Designing a minibinder against RecQ-mediated genome instability protein 1

An arginine on one of the target's helices offers a positive charge beside a stretch of leucines, valines and alanines. This is the site our 64-residue helical minibinder faces, on RecQ-mediated genome instability protein 1 from Symbiodiniaceae, shown here as what may be a single domain. Every structure and every effect on binding described below is a computed prediction, not a measurement.

Target sequence: MSASDAAARLVAVAGSLRLRPAWLDQQRDQIGSNLSVEQAADRLLQRLAVADLRDACDGSLPPHLDRLHDIRVEGQHLLQMLQKVDIANPSAPDDSVEGDFQDGLSEEVSRRQGGRQRPALLKVLLTDGIQAVCGIERRPIAALRQAIPGSKLVLGNRPLLRRGLLLLEPTNVEVA

Starting binder: MSEEEKELYRQFKEILERNNGDIEKALKEWFKLALKQYKDDADKLFDVLEMIQDIREEYEKEKQ

Co-folded model of the target and the binder:
């Protein structure tokens, strides 16, 4: 599927694609015109994958998400990860009195990795090119675990937004 | 506006009607059909992407 369906992938996000005209013109010039639609779509997706959406996109999310409460976000949205943090197991020495203190004692008496740590819970900062929105996993989401800053993701399936924060389920996020 | 673009825009209006005015559903269906119709012409991909932006802007202004 990955080799043959670039146009289908563009169609899947077409409702949320808000490409900046200047950026699109640059891609048109660089990709050229002696290709099929499928070949051009594939090249465009490759360029989006490495682009900064703040340069490439005019945003598709509802404006002022930080002021909205108790709504569902409709449609599919191409987003870029800006930050990812594990909030269940703070790793900085000054963040977790329990974790750091217990790790010192537990390792001397008993060697157990993760025995007292909670499963990871990710908080992420995502952008559509215009605004940023925070999201928190409600359950583990593979796409968020694989992603790094700069990665492109597709938000969908009507995630809940409460107090400006996306409450994310596994069906809400896929790798772009 | 070229004759091909006028025809694509006319097709969008038909698709919009059968989707009960749902712009985003109509754009998705229309984009899929347009890409199949012009599968050997990369310039048409870019033309259609530009048209999507114009259509979306037109209909968002009307909703205000």
């Amino acid at each position: 599927m990955s080799a043959s369906d670039a146009a289908a992938r563009l169609v899947a996000v077409a409702g949320s694609l808000r490409l900046r005209p200047a950026w699109l013109d640059q891609q048109r010039d660089q990709i050229g015109s002696n290709l099929s639609v499928e070949q051009a779509a594939d090249r465009l997706l490759q360029r989006l994958a490495v682009a900064d959406l703040r340069d490439a996109c005019d945003g598709s999310l509802p404006p002022h998400l930080d002021r909205l409460h108790d709504i569902r976000v409709e449609g599919q949205h191409l987003l870029q990860m800006l930050q990812k943090v594990d909030i269940a197991n703070p790793s900085a020495p000054d963040d977790s009195v329990e974790g750091d203190f217990q790790d010192g004692l537990s390792e001397e008496v008993s060697r157990r990795q993760g025995g007292r740590q909670r499963p990871a819970l990710l908080k992420v900062l995502l952008t559509d090119g215009i605004q940023a929105v925070c999201g928190i996993e409600r359950r583990p989401i593979a796409a968020l675990r694989q992603a790094i800053p700069g990665s492109k993701l597709v938000l969908g399936n009507r995630p809940l937004l409460r107090r400006g924060l996306l409450l994310l389920e596994p069906t809400n996020v896929e790798v772009a | 506006m070229s004759e091909e673009e006028k025809e694509l825009y006319r097709q969008f209006k038909e698709i919009l009607e059968r989707n009960n005015g749902d712009i985003e559903k109509a754009l998705k269906e229309w984009f899929k059909l347009a890409l199949k119709q012009y599968k050997d012409d990369a310039d048409k991909l870019f033309d259609v992407l530009e048209m999507i932006q114009d259509i979306r802007e037109e209909y968002e202004k009307e909703k205000q």

That arginine is target Arg28, and in the starting model it forms salt bridges with binder Asp43, Asp47 and Glu50 on helix 3. The binder's helix 2 lies across target Val11 and its neighbours. Each trial edits the working design, meaning the best binder so far, and is compared with it.

1. Would p.Leu35Val with p.Ala42Ser hurt the binder's grip on the target? No, predicted binding holds steady. On helix 2, the shorter valine still meets target Val37. On helix 3, serine keeps alanine's backbone hydrogen bond to target Leu35 and adds another bond to that residue's backbone, but loses touch with target Ser33. These small exchanges bring no net benefit, and the starting binder remains the working design.

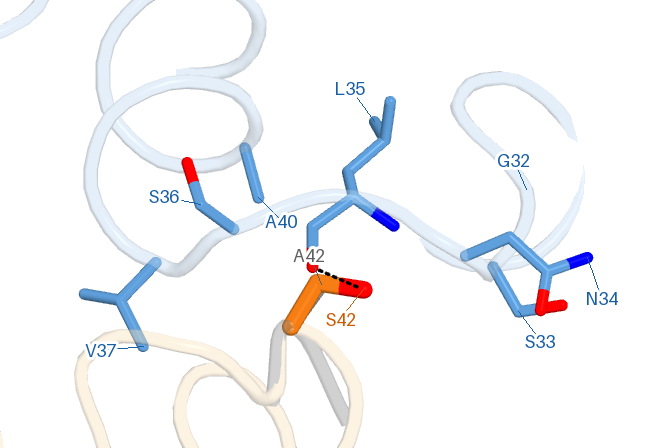
Binder p.Ala42Ser near target Ser33, Leu35 and Val37, with the old side chain gray, the new one orange and target residues blue. Only one of the repeated predictions is pictured each time, with dashes for its possible hydrogen bonds; the text follows the consensus of the predictions, so the two can differ.

2. What affinity change is expected from p.Phe31His with p.Leu35Phe? A decrease, so neither is kept. Binder Phe31 covers target Leu10, Val11 and Ala14, whereas the more polar histidine meets Ala8 and Val11. Phenylalanine at binder position 35 adds target Ala7 and Val11 to Val37. Helix 3 gains contacts, but binder Lys28 and Lys32 lose theirs. Helix 2 may sit less well, though either edit could be responsible.

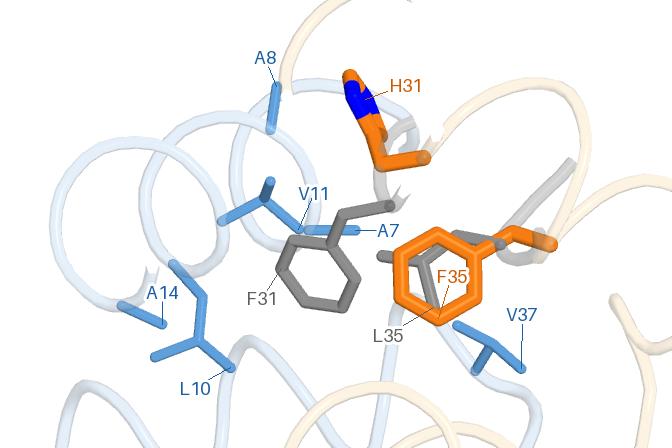
Binder p.Phe31His and p.Leu35Phe beside target Ala7, Leu10, Val11, Ala14 and Val37.

3. What does p.Lys39Tyr do to binding? The prediction leaves it about unchanged. This binder residue, in the loop between helices 2 and 3, forms a backbone-to-backbone hydrogen bond with target Val37. Tyrosine offers the same backbone atoms and its ring finds no new partner, which probably explains the tie. Lys39 stays.

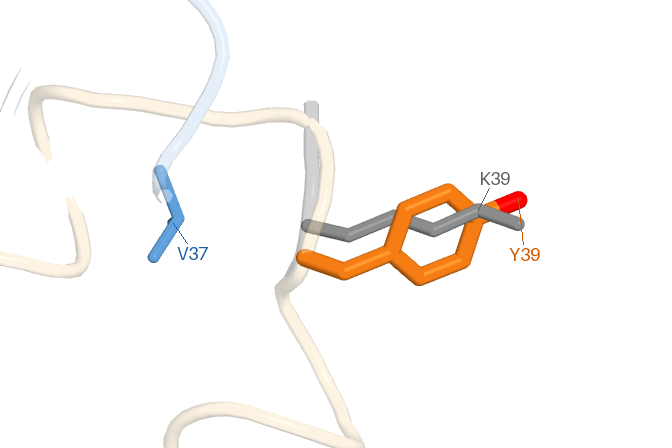
Binder p.Lys39Tyr beside target Val37.

4. Is p.Lys28His predicted to be affinity-enhancing, affinity-reducing or neutral? Neutral. The binder's lysine, on helix 2, rests against target Val11 and Ala12. Histidine gives up Ala12 but stays on Val11 and hydrogen-bonds to its backbone, while binder Leu45 picks up target Leu10. The gains and losses appear to balance, and the edit is set aside.

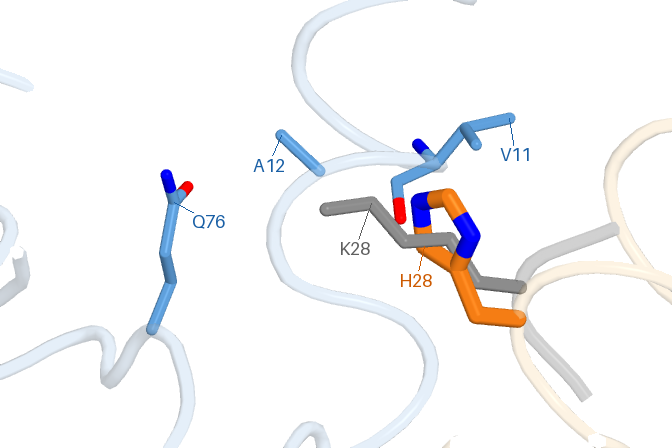
Binder p.Lys28His near target Val11, Ala12 and Gln76.

5. Would p.Asp43Asn with p.Leu45Tyr loosen the binder's hold? Yes, predicted binding is far weaker. On helix 3, neutral asparagine reduces the salt bridge with target Arg28 to hydrogen bonding. Binder Leu45 sits against target Ala40 and Ala41, and tyrosine also reaches Leu10, Val37 and Leu44. More contact need not mean a better fit: a large ring with a hydroxyl may suit this nonpolar patch poorly. The lost charge could matter too, and both edits are dropped.

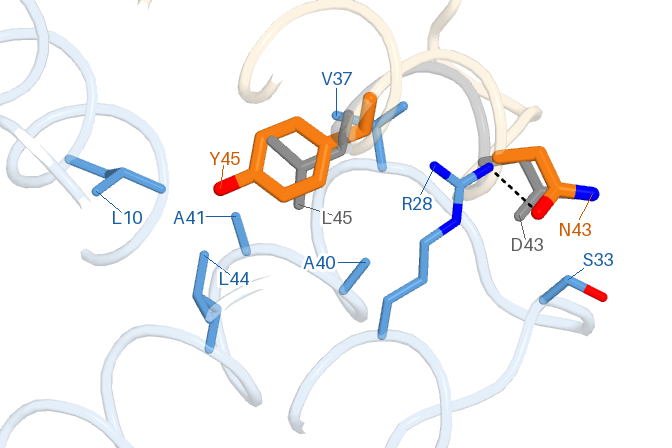
Binder p.Asp43Asn and p.Leu45Tyr with target Arg28, Val37, Ala40, Ala41 and Leu44.

6. How is affinity expected to change with p.Lys32Phe? Hardly at all. The binder's lysine on helix 2 touches target Val11, and phenylalanine touches the same residue and nothing more. A large hydrophobic ring seems to have little extra surface to cover here, so the working design stays as it is.

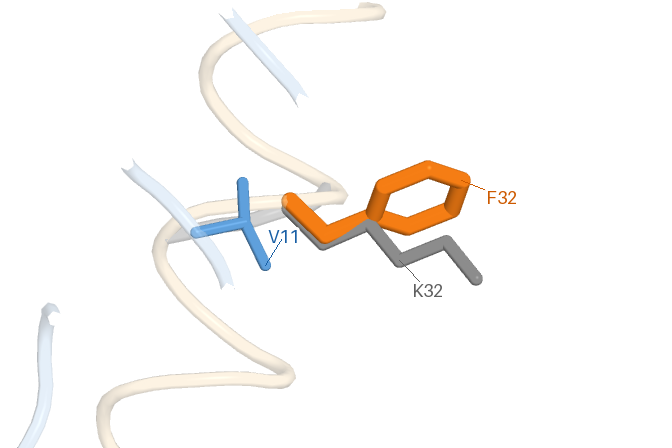
Binder p.Lys32Phe beside target Val11.

7. What do p.Asp43Glu and p.Leu49Met together do to binding? In the model, they leave it much the same. Glutamate preserves the salt bridge to target Arg28, although the backbone hydrogen bond to it disappears. Farther along helix 3, methionine keeps leucine's contact with target Leu24 and extends to Leu44. Each edit retains the original chemistry, a likely reason for the tie, and neither is adopted.

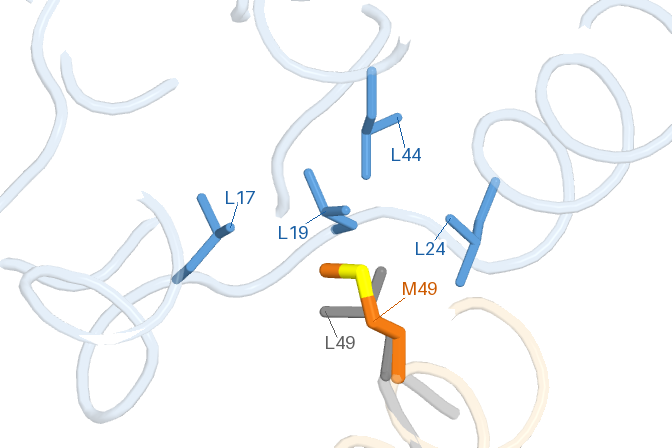
Binder p.Leu49Met among target Leu17, Leu19, Leu24 and Leu44.

8. Where does p.Gln53Ile fall: enhancing, reducing or neutral? It is predicted to enhance affinity. The binder's glutamine on helix 3 only grazes the target loop of Leu17, Arg18 and Leu19. Isoleucine settles against target Pro21, whose nonpolar ring is a natural partner for a branched hydrocarbon side chain. Turning a loose polar contact into a hydrophobic one plausibly explains the gain, and Ile53 enters the working design.

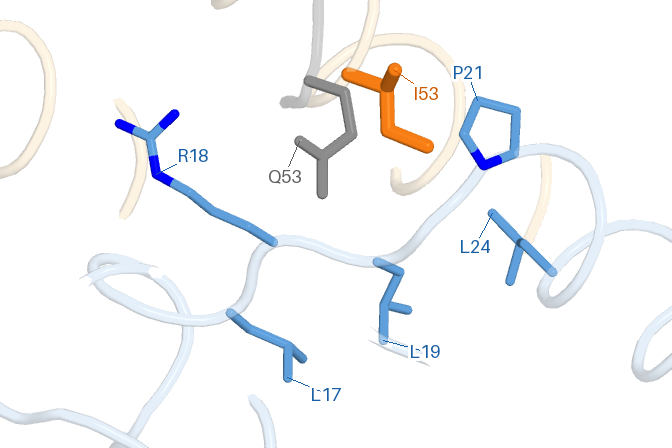
Binder p.Gln53Ile near target Leu17, Arg18, Leu19, Pro21 and Leu24.

9. Would p.Leu35Phe, now without a companion edit, hurt the grip? Yes, it weakens modelled binding. In the working design, binder Leu35 meets target Ala7 and Val37. Phenylalanine keeps both and adds Ala41, so the contacts alone do not explain the loss. Since valine was tolerated in trial 1 and both phenylalanine variants fare worse, the ring may be too bulky. Leu35 stays.

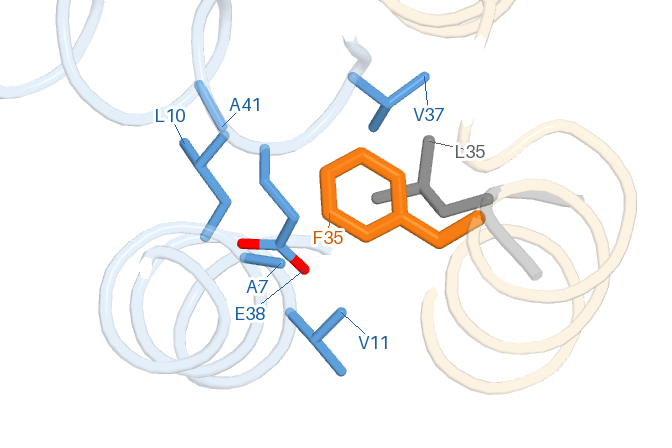
Binder p.Leu35Phe among target Ala7, Val11, Val37 and Ala41.

10. What is the expected affinity change for p.Leu45Glu? A large decrease. Binder Leu45 lies against target Ala40 and Ala41, whose methyl groups offer nothing to compensate a charge. With glutamate, the binder cannot be placed reliably on the target, so there are no new contacts to read. The cost of burying a carboxylate is a likely cause, and the edit is discarded.

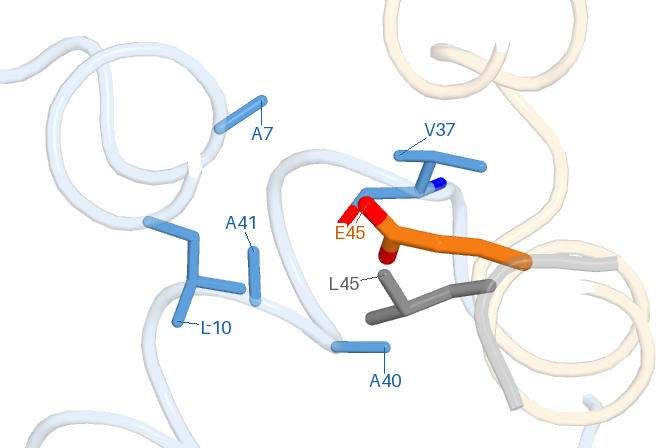
Binder p.Leu45Glu, overlaid on the working design's pose, near target Leu10, Val37, Ala40 and Ala41.

11. How does p.Glu50Ala affect binding? It leaves predicted binding about where it was. Binder Glu50 pairs with target Arg28 but also lies near the negative charge of target Asp25. Alanine removes both attraction and repulsion, and merely brushes target Leu24. The effects may cancel, or binder Asp43 and Asp47 may serve the arginine well enough. Glu50 is retained.

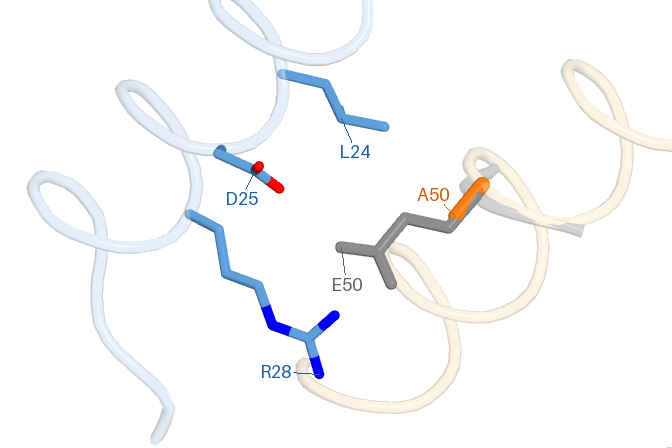
Binder p.Glu50Ala near target Leu24, Asp25 and Arg28.

12. Should p.Leu45Val with p.Glu50Pro be classed as enhancing, reducing or neutral? Strongly affinity-reducing, by prediction, and the model finds no dependable bound arrangement. Valine may be too short to replace leucine against target Ala40 and Ala41. Proline removes a salt bridge to target Arg28, which trial 11 suggests is dispensable, but it also lacks the backbone NH a helix needs and may distort helix 3. Either could do the damage, and neither is kept.

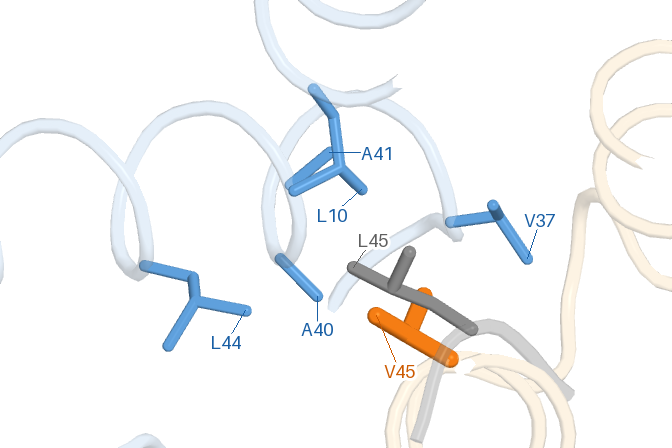
Binder p.Leu45Val near target Val37, Ala40, Ala41 and Leu44.

13. Would p.Lys32Ala with p.Leu45Met weaken the binder's grip? No, the pair is predicted to improve it. Alanine still touches target Val11, as lysine did. Methionine keeps leucine's contacts with target Ala40 and Ala41 and adds Val37, while binder Ala42 and Phe46 let go of target Ser33 and Gln27, respectively. A flexible nonpolar chain may fit this patch well, but neither edit is tested alone, so the credit belongs to the pair. Both join Ile53 in the working design.

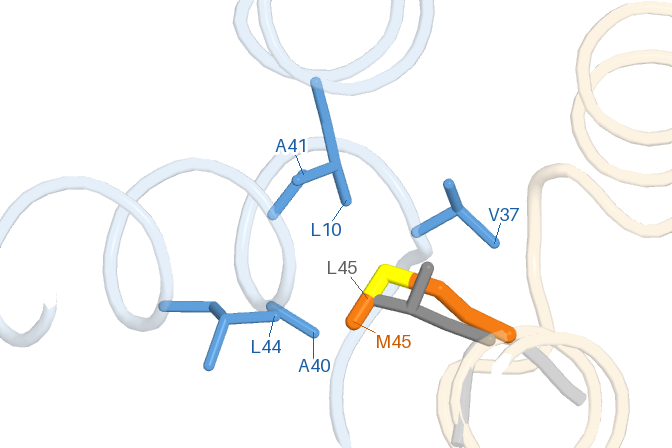
Binder p.Leu45Met among target Leu10, Val37, Ala40, Ala41 and Leu44.

14. What affinity change should we expect from p.Glu24Gln? None to speak of. In the working design, this helix 2 glutamate forms a salt bridge with target Arg18. Uncharged glutamine instead lies against target Gly15, Gly75 and Gln76, hydrogen-bonding to the backbone of Gln76. One arrangement seems as useful as the other, and Glu24 stays.

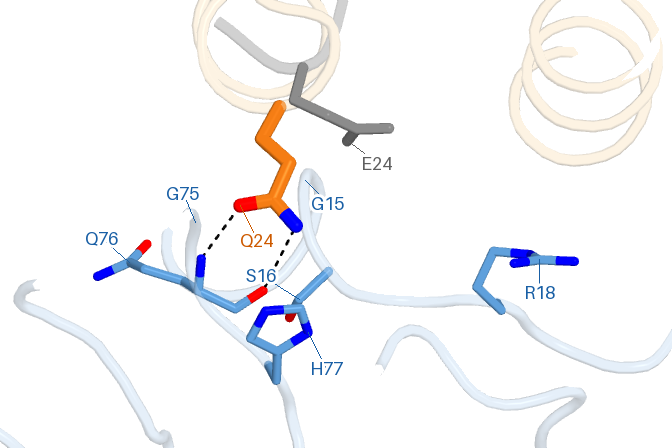
Binder p.Glu24Gln near target Gly15, Arg18, Gly75 and Gln76.

15. What do p.Asp41Val and p.Ala42Leu do to binding? They are predicted to impair it severely, leaving no trustworthy model of the complex. Binder Asp41, in the loop before helix 3, only skims target Leu35, Ser36 and Val37. Binder Ala42 sits close enough to target Leu35 for their backbones to hydrogen-bond. Leucine could force those backbones apart, or losing aspartate could unsettle the start of the helix. Both edits are dropped.

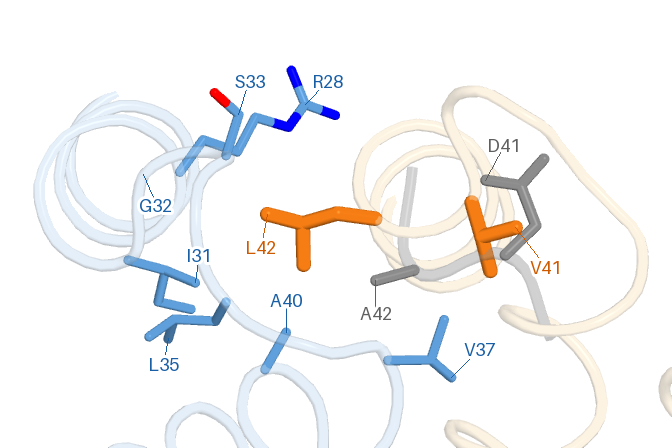
Binder p.Asp41Val and p.Ala42Leu near target Ile31, Ser33, Leu35 and Val37.

16. Is p.Asp43Tyr enhancing, reducing or neutral for modelled affinity? Reducing. Binder Asp43 has a salt bridge and a backbone hydrogen bond with target Arg28, and touches target Ser33. Tyrosine lies against target Arg28, Gly32 and Ser33 but makes neither polar interaction. Together with the glutamate and asparagine variants, this suggests that negative charge is valuable here. Asp43 remains.

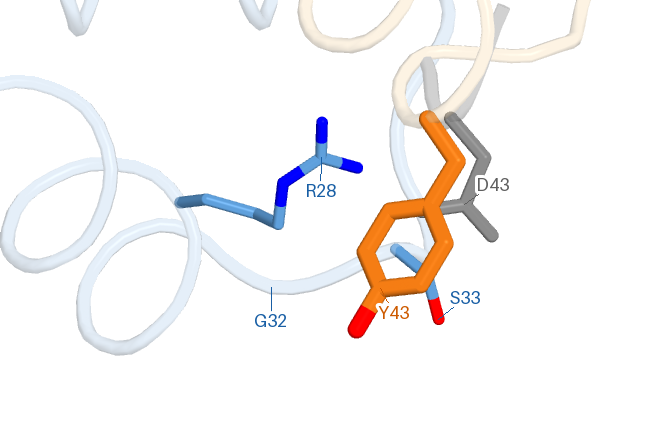
Binder p.Asp43Tyr beside target Arg28, Gly32 and Ser33.

17. Would p.Lys28Arg hurt the binder's hold? No, computed binding stays level. Arginine keeps lysine's contact with target Val11 and loses the one with Ala12. As with histidine earlier, the exact side chain seems to matter little at this binder position, and the lysine is left in place.

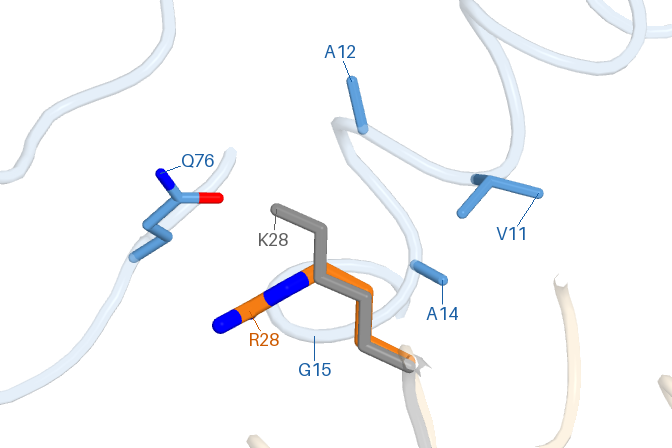
Binder p.Lys28Arg near target Val11, Ala12 and Gly15.

18. What is the expected effect of p.Ile52Met with p.Arg56Gln on affinity? Essentially none. On helix 3, methionine reaches target Ala14, where isoleucine had no consistent partner. Binder Arg56 hydrogen-bonds to the backbone of target Ala14, Gly15 and Leu17, but leans on the similarly charged Arg18. Glutamine removes that repulsion, still touches Arg18 and keeps only the Leu17 bond. Binder Glu24 also trades target Arg18 for Gly15 and Gln76. The exchanges appear to even out, and neither edit is taken up.

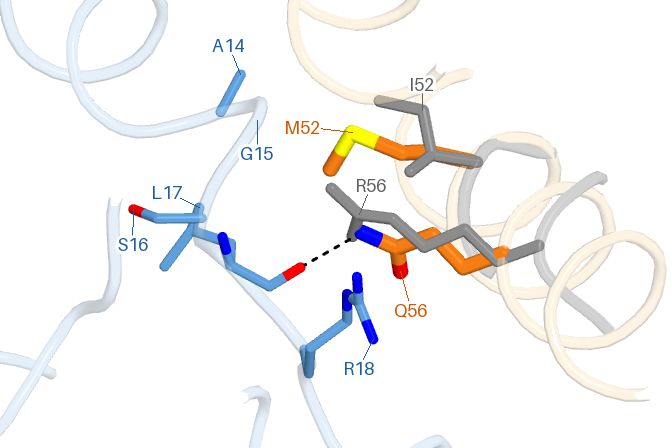
Binder p.Ile52Met and p.Arg56Gln beside target Ala14, Gly15, Leu17 and Arg18.

19. What does p.Phe46Trp do to binding? The prediction barely moves. Binder Phe46, on helix 3, nestles against target Leu24, Arg28 and Ile31. Tryptophan adds target Gln27 and Leu44 and a hydrogen bond to the backbone of Gly32. Nearby, binder Ala42 regains target Ser33, and binder Asp43 swaps its backbone hydrogen bond with Arg28 for a bond to Ser33. The larger ring is accommodated without evident benefit, so Phe46 stays.

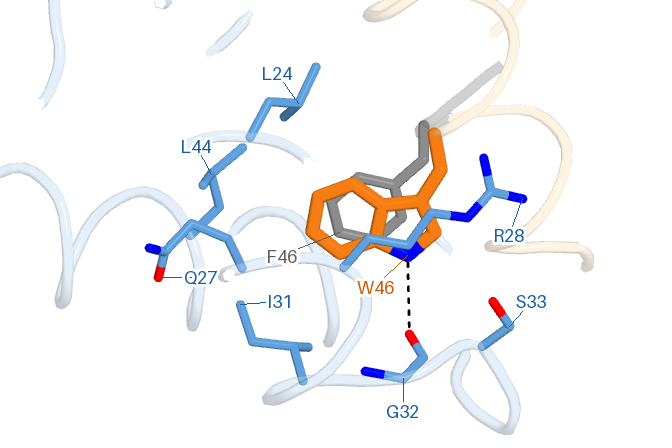
Binder p.Phe46Trp among target Leu24, Gln27, Arg28, Ile31, Gly32 and Leu44.

The best design overall is the one from trial 13, carrying p.Lys32Ala, p.Leu45Met and p.Gln53Ile. Its interface is modelled with confidence, and it is predicted to bind better than the starting binder.

Final binder: MSEEEKELYRQFKEILERNNGDIEKALKEWFALALKQYKDDADKMFDVLEMIIDIREEYEKEKQ

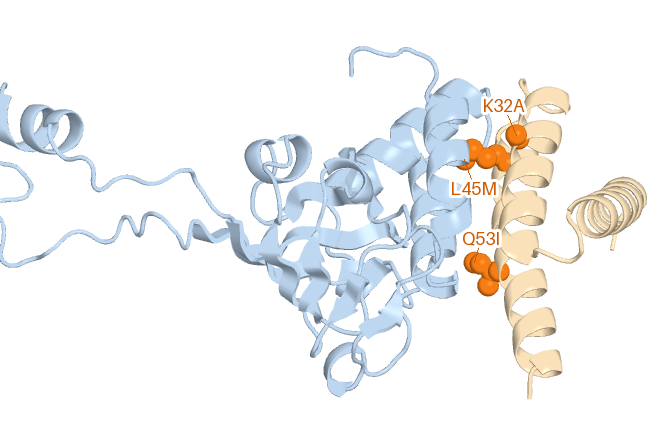
The whole final complex, with the target pale blue, the binder pale orange and side chains that differ from the start shown as orange spheres.

The predictions favor a binder that covers this target's nonpolar surface with well-sized side chains and meets its Arg28 with negative charge. At binder position 45, facing target Val37, Ala40 and Ala41, they favor leucine or methionine, the latter paired with Ala32. At 53 they favor isoleucine against target Pro21, and at 43 an acid. Binder position 46 accepts phenylalanine or tryptophan, while 35 suits a modest aliphatic residue. Phe31 is worth keeping over target Leu10, Val11 and Ala14, as is a small residue at 42 where the backbones meet, although neither is tested in isolation. Binder positions 24, 28, 32, 39 and 50 tolerate at least some change.

The clearest things to avoid, by these predictions, are glutamate at binder position 45, phenylalanine at 35 and tyrosine at 43. Tyrosine or valine at 45, asparagine at 43, histidine at 31, valine at 41, leucine at 42 and proline at 50 are suspect, but each appears only in a losing pair. Extra contacts alone are a poor guide, since larger rings repeatedly touch more of this target without improving predicted binding.